# Design review of an antibody Fv against a bacterial globin

The target is a bacterial globin, a member of a family of helical, heme-binding proteins.

Target sequence: MQALDPFGSIYAKVGSEKPFFSLVEAFYALVEQDEILRPLYPEDLTPAKEHLALFLIQRSGGRNTYSLERGHPRMRARHMPFKIGQKERDAWVKNMNQAIGETPEFTPHKEVMQDFFSEFATFMINQPH

The binder is an antibody Fv with heavy (HC) and light (LC) chains.

Starting design: VH: EVQLQESGAELMKPGASVKISCKATGYNIIDDGTEWIKQRPGHSLEWIGEIDAEDSKTYYNEKVKGKVTFTADASSNTAYMQLSSLTSEDSAVYYCARSFFSLQYWGQGTTLTVSS VL: DIELTQSPATLSVTPGDSVSLSCRASQSIFPNLHWYQQKSHESPRLLIKYGYSQASGIPSRFSGSGSGTDFTLSINSVETEDFGVYFCQQQSDDPTTFGGGTKLDIK

In silico complex, binder last:
């Protein structure tokens, strides 16, 4: 059955926005300490946290605030001003998987979440090899 | 339950125009663009382009420049592809697909036949 | 445009055989290479994404490998339901392009 969109149903299953903000806070706390990822972000991580949380809420079936405020995610992949290769992708996924593990509301949905983030991070690679 | 439903088969004369629709359910076309792919009988798949319904930004394969026009109606969650000045080379199956990373979700295809 | 060259054009096999289908790109594209199966009168079905990851619902007998410009789709123990045409696609550079296809026929 090719019509299913498991990640697109996560918001309804979780029931609120708070777990998404908790996930993003945990993720960026890990990014802060990651020597590979930290240089890709500006000193103030607040905008990155807000944007990612709103993006995930929208993509999982919640409100569409992200599209109204910041534009389409595809622009980030192909026209980003910095280089994203396999090394950066792997670090991103490692930290996100750990953040999922730190956010209890997502435990029942761990595999769906991990699959989505793995594909998202790979999609963002702009340094082919 | 993601589904893309395309309009029915078309039989057209050379020189005419046709508009193919692609109605999405299970997601919002404002969130994910709609890609269009052509396949002539016995041939490979050829990407025609994409429309982002949020800002109506379009991306066309250079090979179809001037032949194809994309539009979208967010209120009906439907994307459209118009082909103009039809020739026999336009006879093909036309697919729409959700622009969501890799192409997991496809319409059933619309067969266009252009006969003189 | 990035060209994808698939080989062989046609492959005839007996159910139970294991086969490998080749896709070569005109420039480096990993990981942005996907594989599709298309049966007669059907839409393409995503099999393998990003060179090696199985799409949802795809049997484990399908696997992908490769890097750079050379990619392989492997089917371990072909079943009768596997006949059809297999296409590779690159999403590394615009416009996205597809290979010419490999037709898998049952001998």
């Amino acid at each position: 059955m090719q019509a299913l969109d498991p990640f697109g149903s996560i918001y309804a299953k979780v029931g609120s926005e708070k777990p998404f903000f908790s996930l993003v806070e945990a993720f960026y706390a890990l990014v802060e300490q990651d020597e590979i990822l930290r240089p890709l972000y500006p000193e103030d991580l607040t905008p990155a946290k807000e944007h990612l949380a709103l993006f995930l809420i929208q993509r999982s079936g919640g409100r569409n605030t992200y599209s109204l405020e910041r534009g389409h995610p595809r622009m980030r992949a192909r026209h980003m001003p910095f280089k994203i290769g396999q090394k950066e992708r792997d670090a991103w996924v490692k930290n996100m998987n750990q953040a999922i593990g730190e956010t209890p509301e997502f435990t029942p949905h761990k595999e769906v979440m991990q699959d989505f983030f793995s594909e998202f991070a790979t999609f963002m690679i702009n340094q082919p090899h | 339950e993601v589904q893309l439903q395309e309009s029915g088969a078309e039989l057209m004369k050379p020189g005419a125009s046709v508009k193919i629709s692609c109605k999405a359910t299970g997601y919002n076309i404002i969130d994910d663009g709609t890609e269009w792919i052509k396949q002539r009988p016995g041939h490979s798949l050829e990407w025609i382009g994409e429309i982002d319904a949020e800002d109506s930004k379009t991306y066309y394969n250079e090979k179809v420049k001037g032949k194809v026009t994309f539009t979208a109606d967010a209120s009906s969650n439907t994307a459209y592809m118009q082909l103009s000045s039809l020739t026999s080379e336009d006879s093909a199956v036309y697919y729409c697909a959700r622009s969501f990373f890799s192409l997991q979700y496809w319409g059933q295809g619309t067969t266009l036949t252009v006969s003189s | 445009d990035i060209e994808l060259t698939q080989s062989p054009a046609t492959l005839s096999v007996t159910p139970g055989d294991s086969v490998s289908l080749s896709c070569r790109a005109s420039q480096s594209i990993f990981p942005n290479l996907h594989w599709y199966q298309q049966k007669s009168h059907e839409s393409p079905r995503l099999l393998i994404k990003y060179g090696y990851s199985q799409a949802s619902g795809i049997p484990s007998r399908f696997s992908g490998s490769g890097s750079g410009t050379d990619f392989t789709l492997s089917i371990n123990s072909v079943e009768t339901e596997d006949f059809g045409v297999y296409f590779c696609q690159q999403q590394s550079d615009d416009p996205t392009t597809f290979g010419g296809g490999t037709k898998l026929d049952i001998k």

The site spans helical residues around Phe55–Arg59, His72–Arg76 and Phe116–Phe123, the loop from Asn64 to Gly71, and both ends of the chain. Binder residues always carry HC or LC and are numbered sequentially along each chain; unprefixed residues belong to the target.

All structures and binding effects here are computed and would need testing in the laboratory. Each mutant is compared with the parent, the best design up to that point.

## HC aspartate 31 to threonine

Predicted affinity increases with this CDR-H1 mutation, and the mutant becomes the parent. Threonine keeps the aspartate's hydrogen bond and packing with Gln58 and also rests against Arg59. Its methyl group may suit the aliphatic stems of these side chains, although HC Glu50 loses its salt bridge to Arg74.

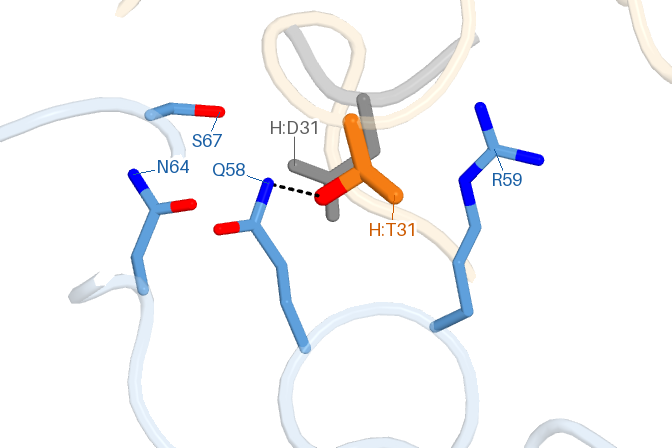
HC aspartate 31 to threonine near Gln58 and Arg59, with the old side chain gray, the new one orange and target residues blue. In every panel, a dashed line is a polar contact in that particular model; the text goes by what most predictions agree on, which may be fewer bonds.

## HC isoleucine 29 to asparagine, HC glycine 33 to phenylalanine, LC glutamine 91 to arginine

Together these mutations are predicted to impair binding, so the parent stays. HC Asn29 only grazes Gln58 and Arg59, while HC Phe33 reaches Arg76. LC Arg91 trades a backbone hydrogen bond to Arg78 for possible repulsion from Arg76 and Arg78. The binder shifts, breaking the HC Asp32 salt bridge to Arg59.

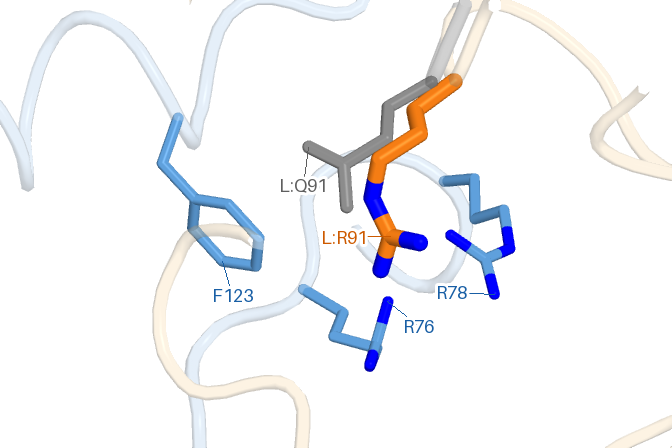
LC glutamine 91 to arginine, with Arg76 and Arg78.

## HC alanine 53 to proline, LC asparagine 32 to histidine

The modelled interaction gets stronger, and both mutations are carried forward. HC position 53 makes no lasting contact with either side chain. In CDR-L1, the asparagine hardly reaches the target, whereas histidine packs against Phe123 and hydrogen-bonds to the Ile125 backbone. A ring with polar atoms plausibly suits this mixed surface, though the proline may also contribute.

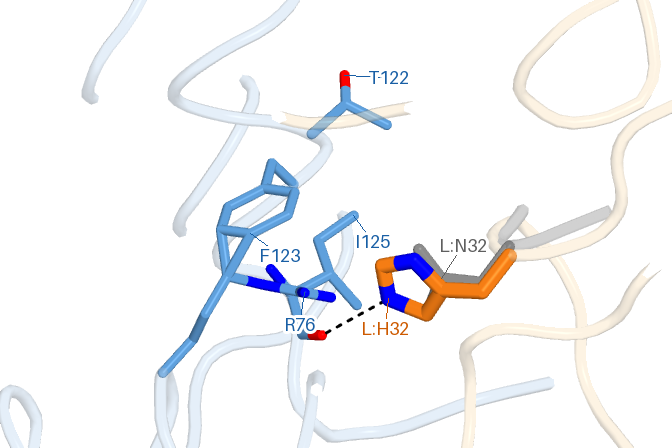
LC asparagine 32 to histidine, with Phe123 and Ile125.

## LC aspartate 94 to leucine

This CDR-L3 mutant is predicted to bind more weakly and is set aside. The aspartate forms a salt bridge with Arg74, which leucine merely brushes. Losing that charge pair is the likely cost.

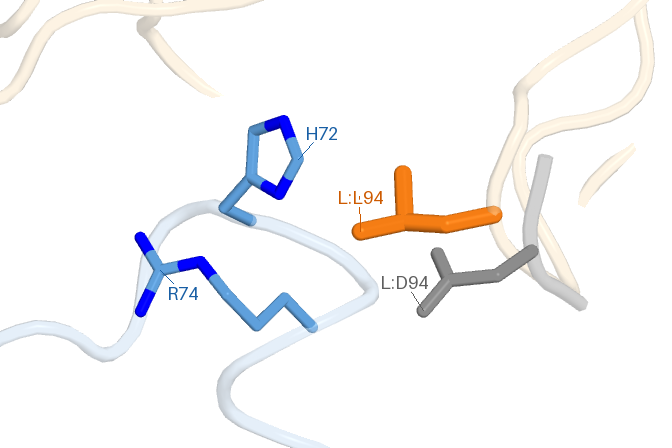
LC aspartate 94 to leucine, with His72 and Arg74.

## LC phenylalanine 30 to methionine, LC proline 31 to glutamine, LC tyrosine 50 to phenylalanine

Predicted affinity decreases, and none of these is kept. LC Met30 lies along Ile125–Pro128, giving up the packing and backbone hydrogen bond with His129. LC Gln31 loses the proline's fit against Thr122 and Ile125. LC Phe50 gains contact with Phe123 but lacks the hydroxyl that bonds to Glu119. Any of these losses could matter.

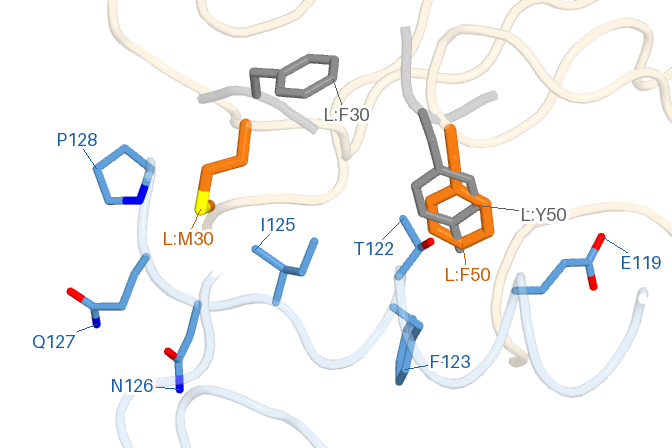
LC phenylalanine 30 to methionine and LC tyrosine 50 to phenylalanine, with Glu119, Phe123 and Pro128.

## HC glycine 33 to phenylalanine, LC glutamine 91 to arginine

Predicted binding is essentially unchanged, and the parent is retained. Neither original residue holds a steady contact here. HC Phe33 just skims Arg70, and LC Arg91 engages nothing, so the added bulk seems to achieve little.

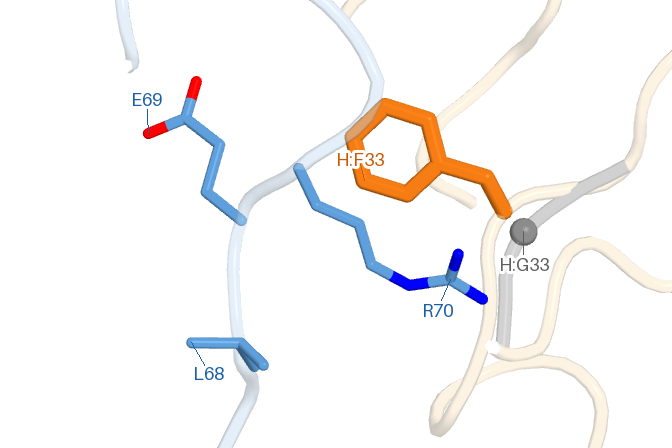
HC glycine 33 to phenylalanine, with Glu69 and Arg70.

## HC isoleucine 29 to asparagine, HC aspartate 52 to asparagine, LC isoleucine 29 to valine

This combination is predicted to boost binding and becomes the parent. HC Asn29 hydrogen-bonds to the Arg59 backbone, which the isoleucine side chain cannot do. In CDR-H2, HC Asn52 replaces a glancing contact with Gly71 by packing and a hydrogen bond with Arg70. LC Val29 remains peripheral. The amide contacts may outweigh the lost HC Arg98 salt bridge to Asp5, but no mutation is tested alone.

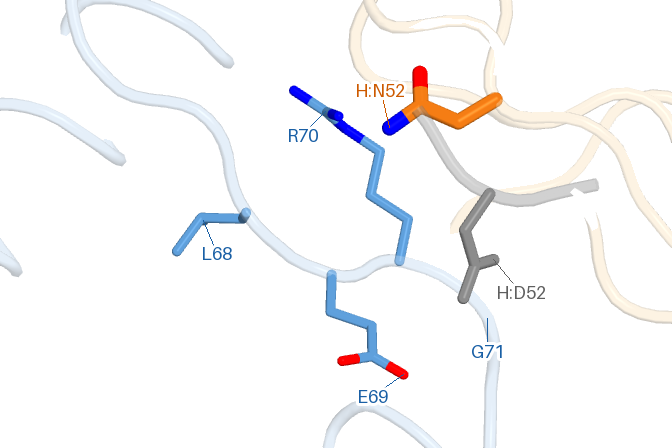
HC aspartate 52 to asparagine, with Arg70 and Gly71.

## HC serine 99 to valine, HC tyrosine 105 to glutamine, LC histidine 32 to arginine

Predicted affinity decreases sharply, and the mutant is dropped. No reliable bound structure emerges, so only the parent offers clues. There, HC Ser99 is marginal, HC Tyr105 lies against Gln2 and Ala3, and LC His32 engages Arg76, Phe123 and Ile125. Removing those rings, or placing arginine beside Arg76, could be responsible.

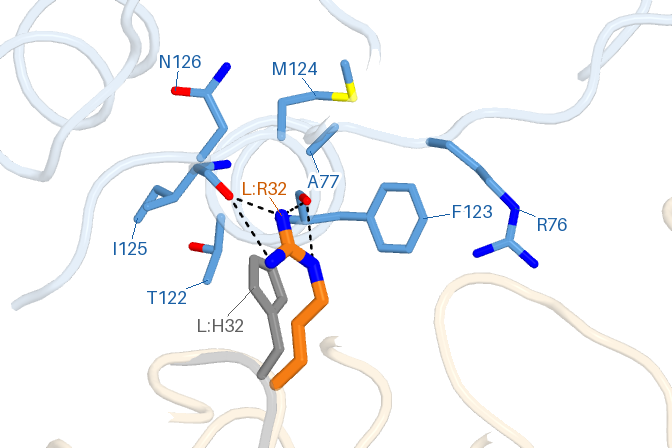
LC histidine 32 to arginine, with Arg76, Phe123 and Ile125.

## HC asparagine 52 to glutamine, HC phenylalanine 101 to leucine

The modelled interaction gets weaker, leaving the parent in place. The longer HC Gln52 meets His72 instead of bonding to Arg70. In CDR-H3, HC Leu101 still packs against Glu119, Phe120 and Phe123, but loses Phe116 and the backbone hydrogen bond to His72. Preserving chemical class apparently does not preserve fit.

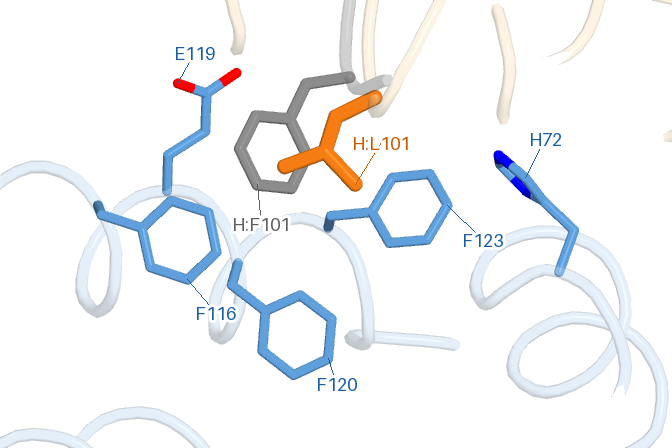
HC phenylalanine 101 to leucine, with Phe116, Phe120 and Phe123.

## HC phenylalanine 100 to proline, LC valine 29 to leucine, LC aspartate 94 to asparagine

These mutations are predicted to diminish binding greatly and are discarded. HC Phe100 contacts Phe55, Arg59 and Met75, of which proline keeps only Arg59. LC Asn94 reduces the Arg74 salt bridge to a hydrogen bond, and LC Leu29 has no stable partner. The binder moves, and LC Phe30 releases His129.

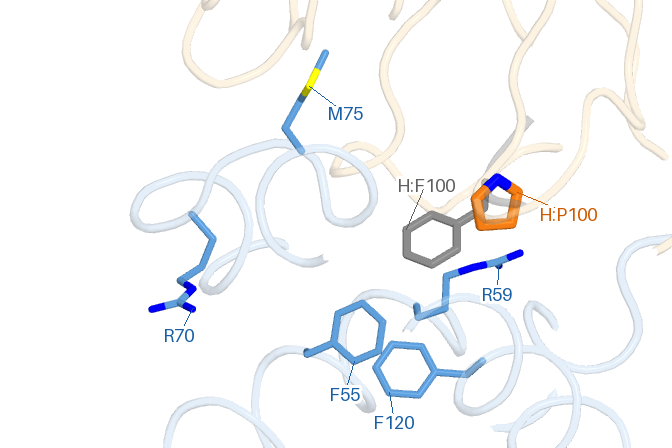
HC phenylalanine 100 to proline, with Phe55, Arg59 and Met75.

## HC phenylalanine 100 to leucine, LC serine 92 to arginine

The mutant is predicted to bind more weakly, so the parent stands. HC Leu100 also loses Phe55 and Met75, suggesting that it cannot fill the ring's place. LC Arg92, replacing a lightly engaged serine, gains a backbone hydrogen bond to Arg78 but brings like charges together. The backbone bonds to His129 disappear too.

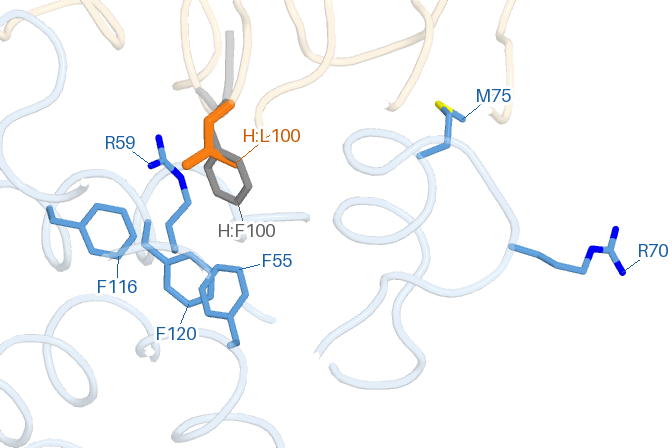
HC phenylalanine 100 to leucine, with Phe55, Arg59 and Met75.

## HC phenylalanine 101 to threonine

On its own, this mutation is predicted to impair binding severely, and it is rejected. Threonine hydrogen-bonds to Glu119 and still touches Phe123, but loses Phe116, Phe120 and the backbone bond to His72. LC Tyr50 also loses its bond to Glu119. A small polar side chain seems a poor substitute for a ring among these phenylalanines.

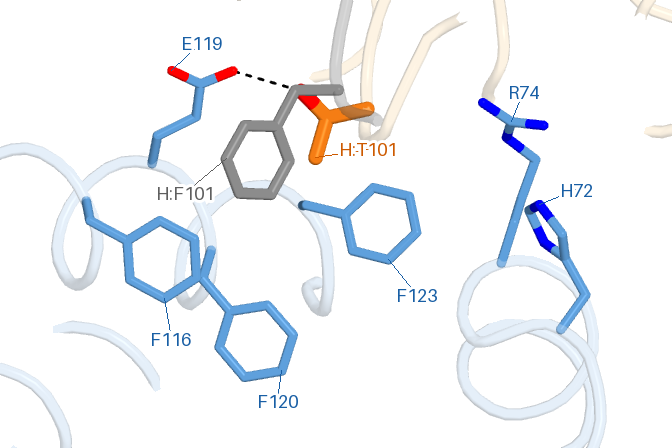
HC phenylalanine 101 to threonine, with Phe116, Glu119, Phe120 and Phe123.

## HC phenylalanine 100 to tryptophan, LC histidine 32 to phenylalanine

The modelled interaction gets much weaker, and the parent is kept. The complex is too uncertain to assign contacts. Tryptophan may be too large beside Phe55 and Met75, while LC Phe32 cannot reproduce the histidine's hydrogen bonds to Arg76 and Ile125.

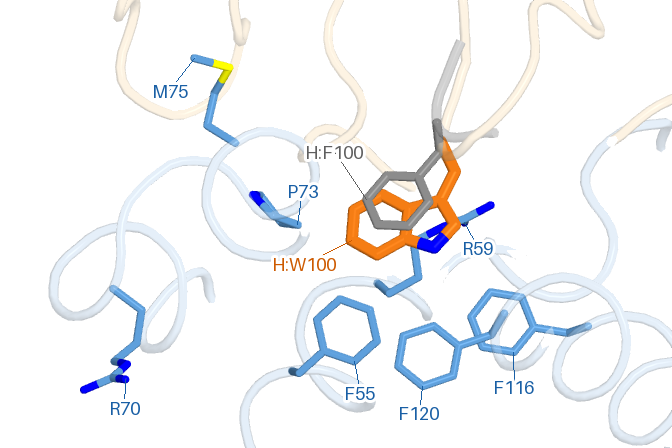
HC phenylalanine 100 to tryptophan, with Phe55, Arg59 and Met75.

## HC tyrosine 59 to valine, HC serine 99 to tyrosine, LC serine 92 to aspartate

Predicted affinity falls steeply, and these mutations are not adopted. HC Val59 gives up the tyrosine's packing against Glu69 and Arg74. At positions that had only faint contacts, HC Tyr99 reaches Phe123 and LC Asp92 pairs with Arg78. However, the binder repositions and LC Phe30 leaves His129, so the new contacts may come at the expense of the overall fit.

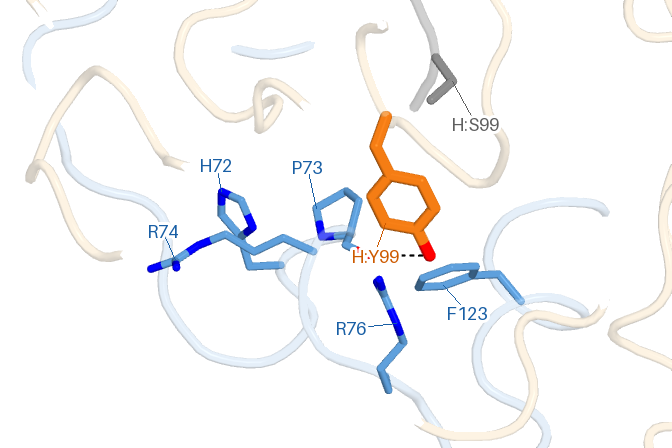
HC serine 99 to tyrosine, with His72 and Phe123.

## HC glutamate 50 to glutamine, HC serine 102 to leucine, LC proline 31 to leucine

This mutant is predicted to bind far more weakly and does not replace the parent. Neutral HC Gln50 forfeits the Arg74 salt bridge and settles against His72. HC Leu102, like the serine, scarcely meets Glu119. LC Leu31 loosens the proline's packing with Thr122 and Ile125, and neighbouring LC Phe30 loses His129. Lost charge pairing and a disturbed CDR-L1 may both contribute.

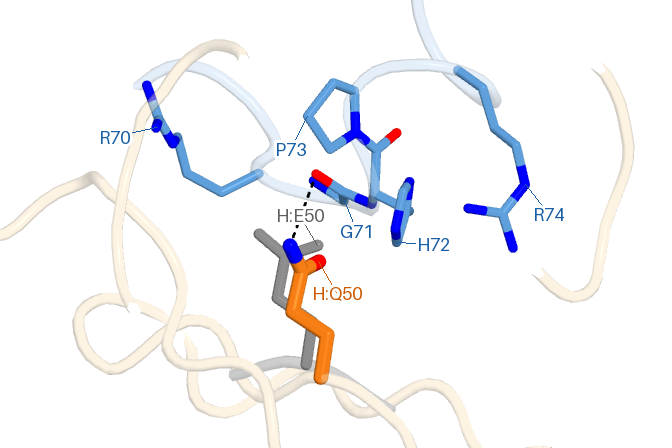
HC glutamate 50 to glutamine, with His72 and Arg74.

## The final design

The best design carries HC Asn29, HC Thr31, HC Asn52, HC Pro53, LC Val29 and LC His32. Its interface is modelled with confidence, and it is predicted to bind much more tightly than the starting design.

Final design: VH: EVQLQESGAELMKPGASVKISCKATGYNNITDGTEWIKQRPGHSLEWIGEINPEDSKTYYNEKVKGKVTFTADASSNTAYMQLSSLTSEDSAVYYCARSFFSLQYWGQGTTLTVSS VL: DIELTQSPATLSVTPGDSVSLSCRASQSVFPHLHWYQQKSHESPRLLIKYGYSQASGIPSRFSGSGSGTDFTLSINSVETEDFGVYFCQQQSDDPTTFGGGTKLDIK

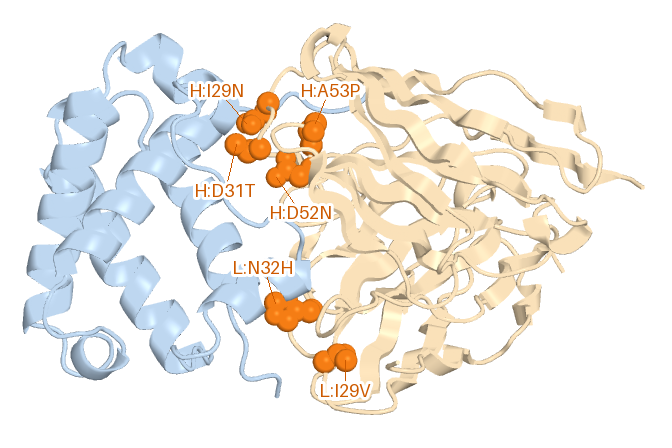
The final complex, with the target pale blue, the binder pale orange and side chains that differ from the start as orange spheres.

## What this target wants from a binder

The predictions favor a core of phenylalanines in CDR-H3: HC Phe101 against Phe116, Phe120 and Phe123, and HC Phe100 against Phe55 and Met75. Around it, they favor acids facing Arg74 (LC Asp94 and HC Glu50) and compact, neutral polar residues near Gln58, Arg59 and Arg70 (HC Thr31, HC Asn29 and HC Asn52). Toward the target's C-terminus, they favor a hydrogen-bonding ring at LC His32, LC Pro31 against Thr122 and Ile125, LC Phe30 against His129, and LC Tyr50 bonded to Glu119.

Single mutations support HC Phe101, LC Asp94 and HC Thr31; the other preferences are inferred from combinations. The predictions argue against shrinking the core rings, enlarging HC Phe100 or removing the acids beside Arg74. Arginine near Arg76 and Arg78 brings no predicted benefit, and extra contacts do not appear to pay when CDR-L1 loses its hold on His129.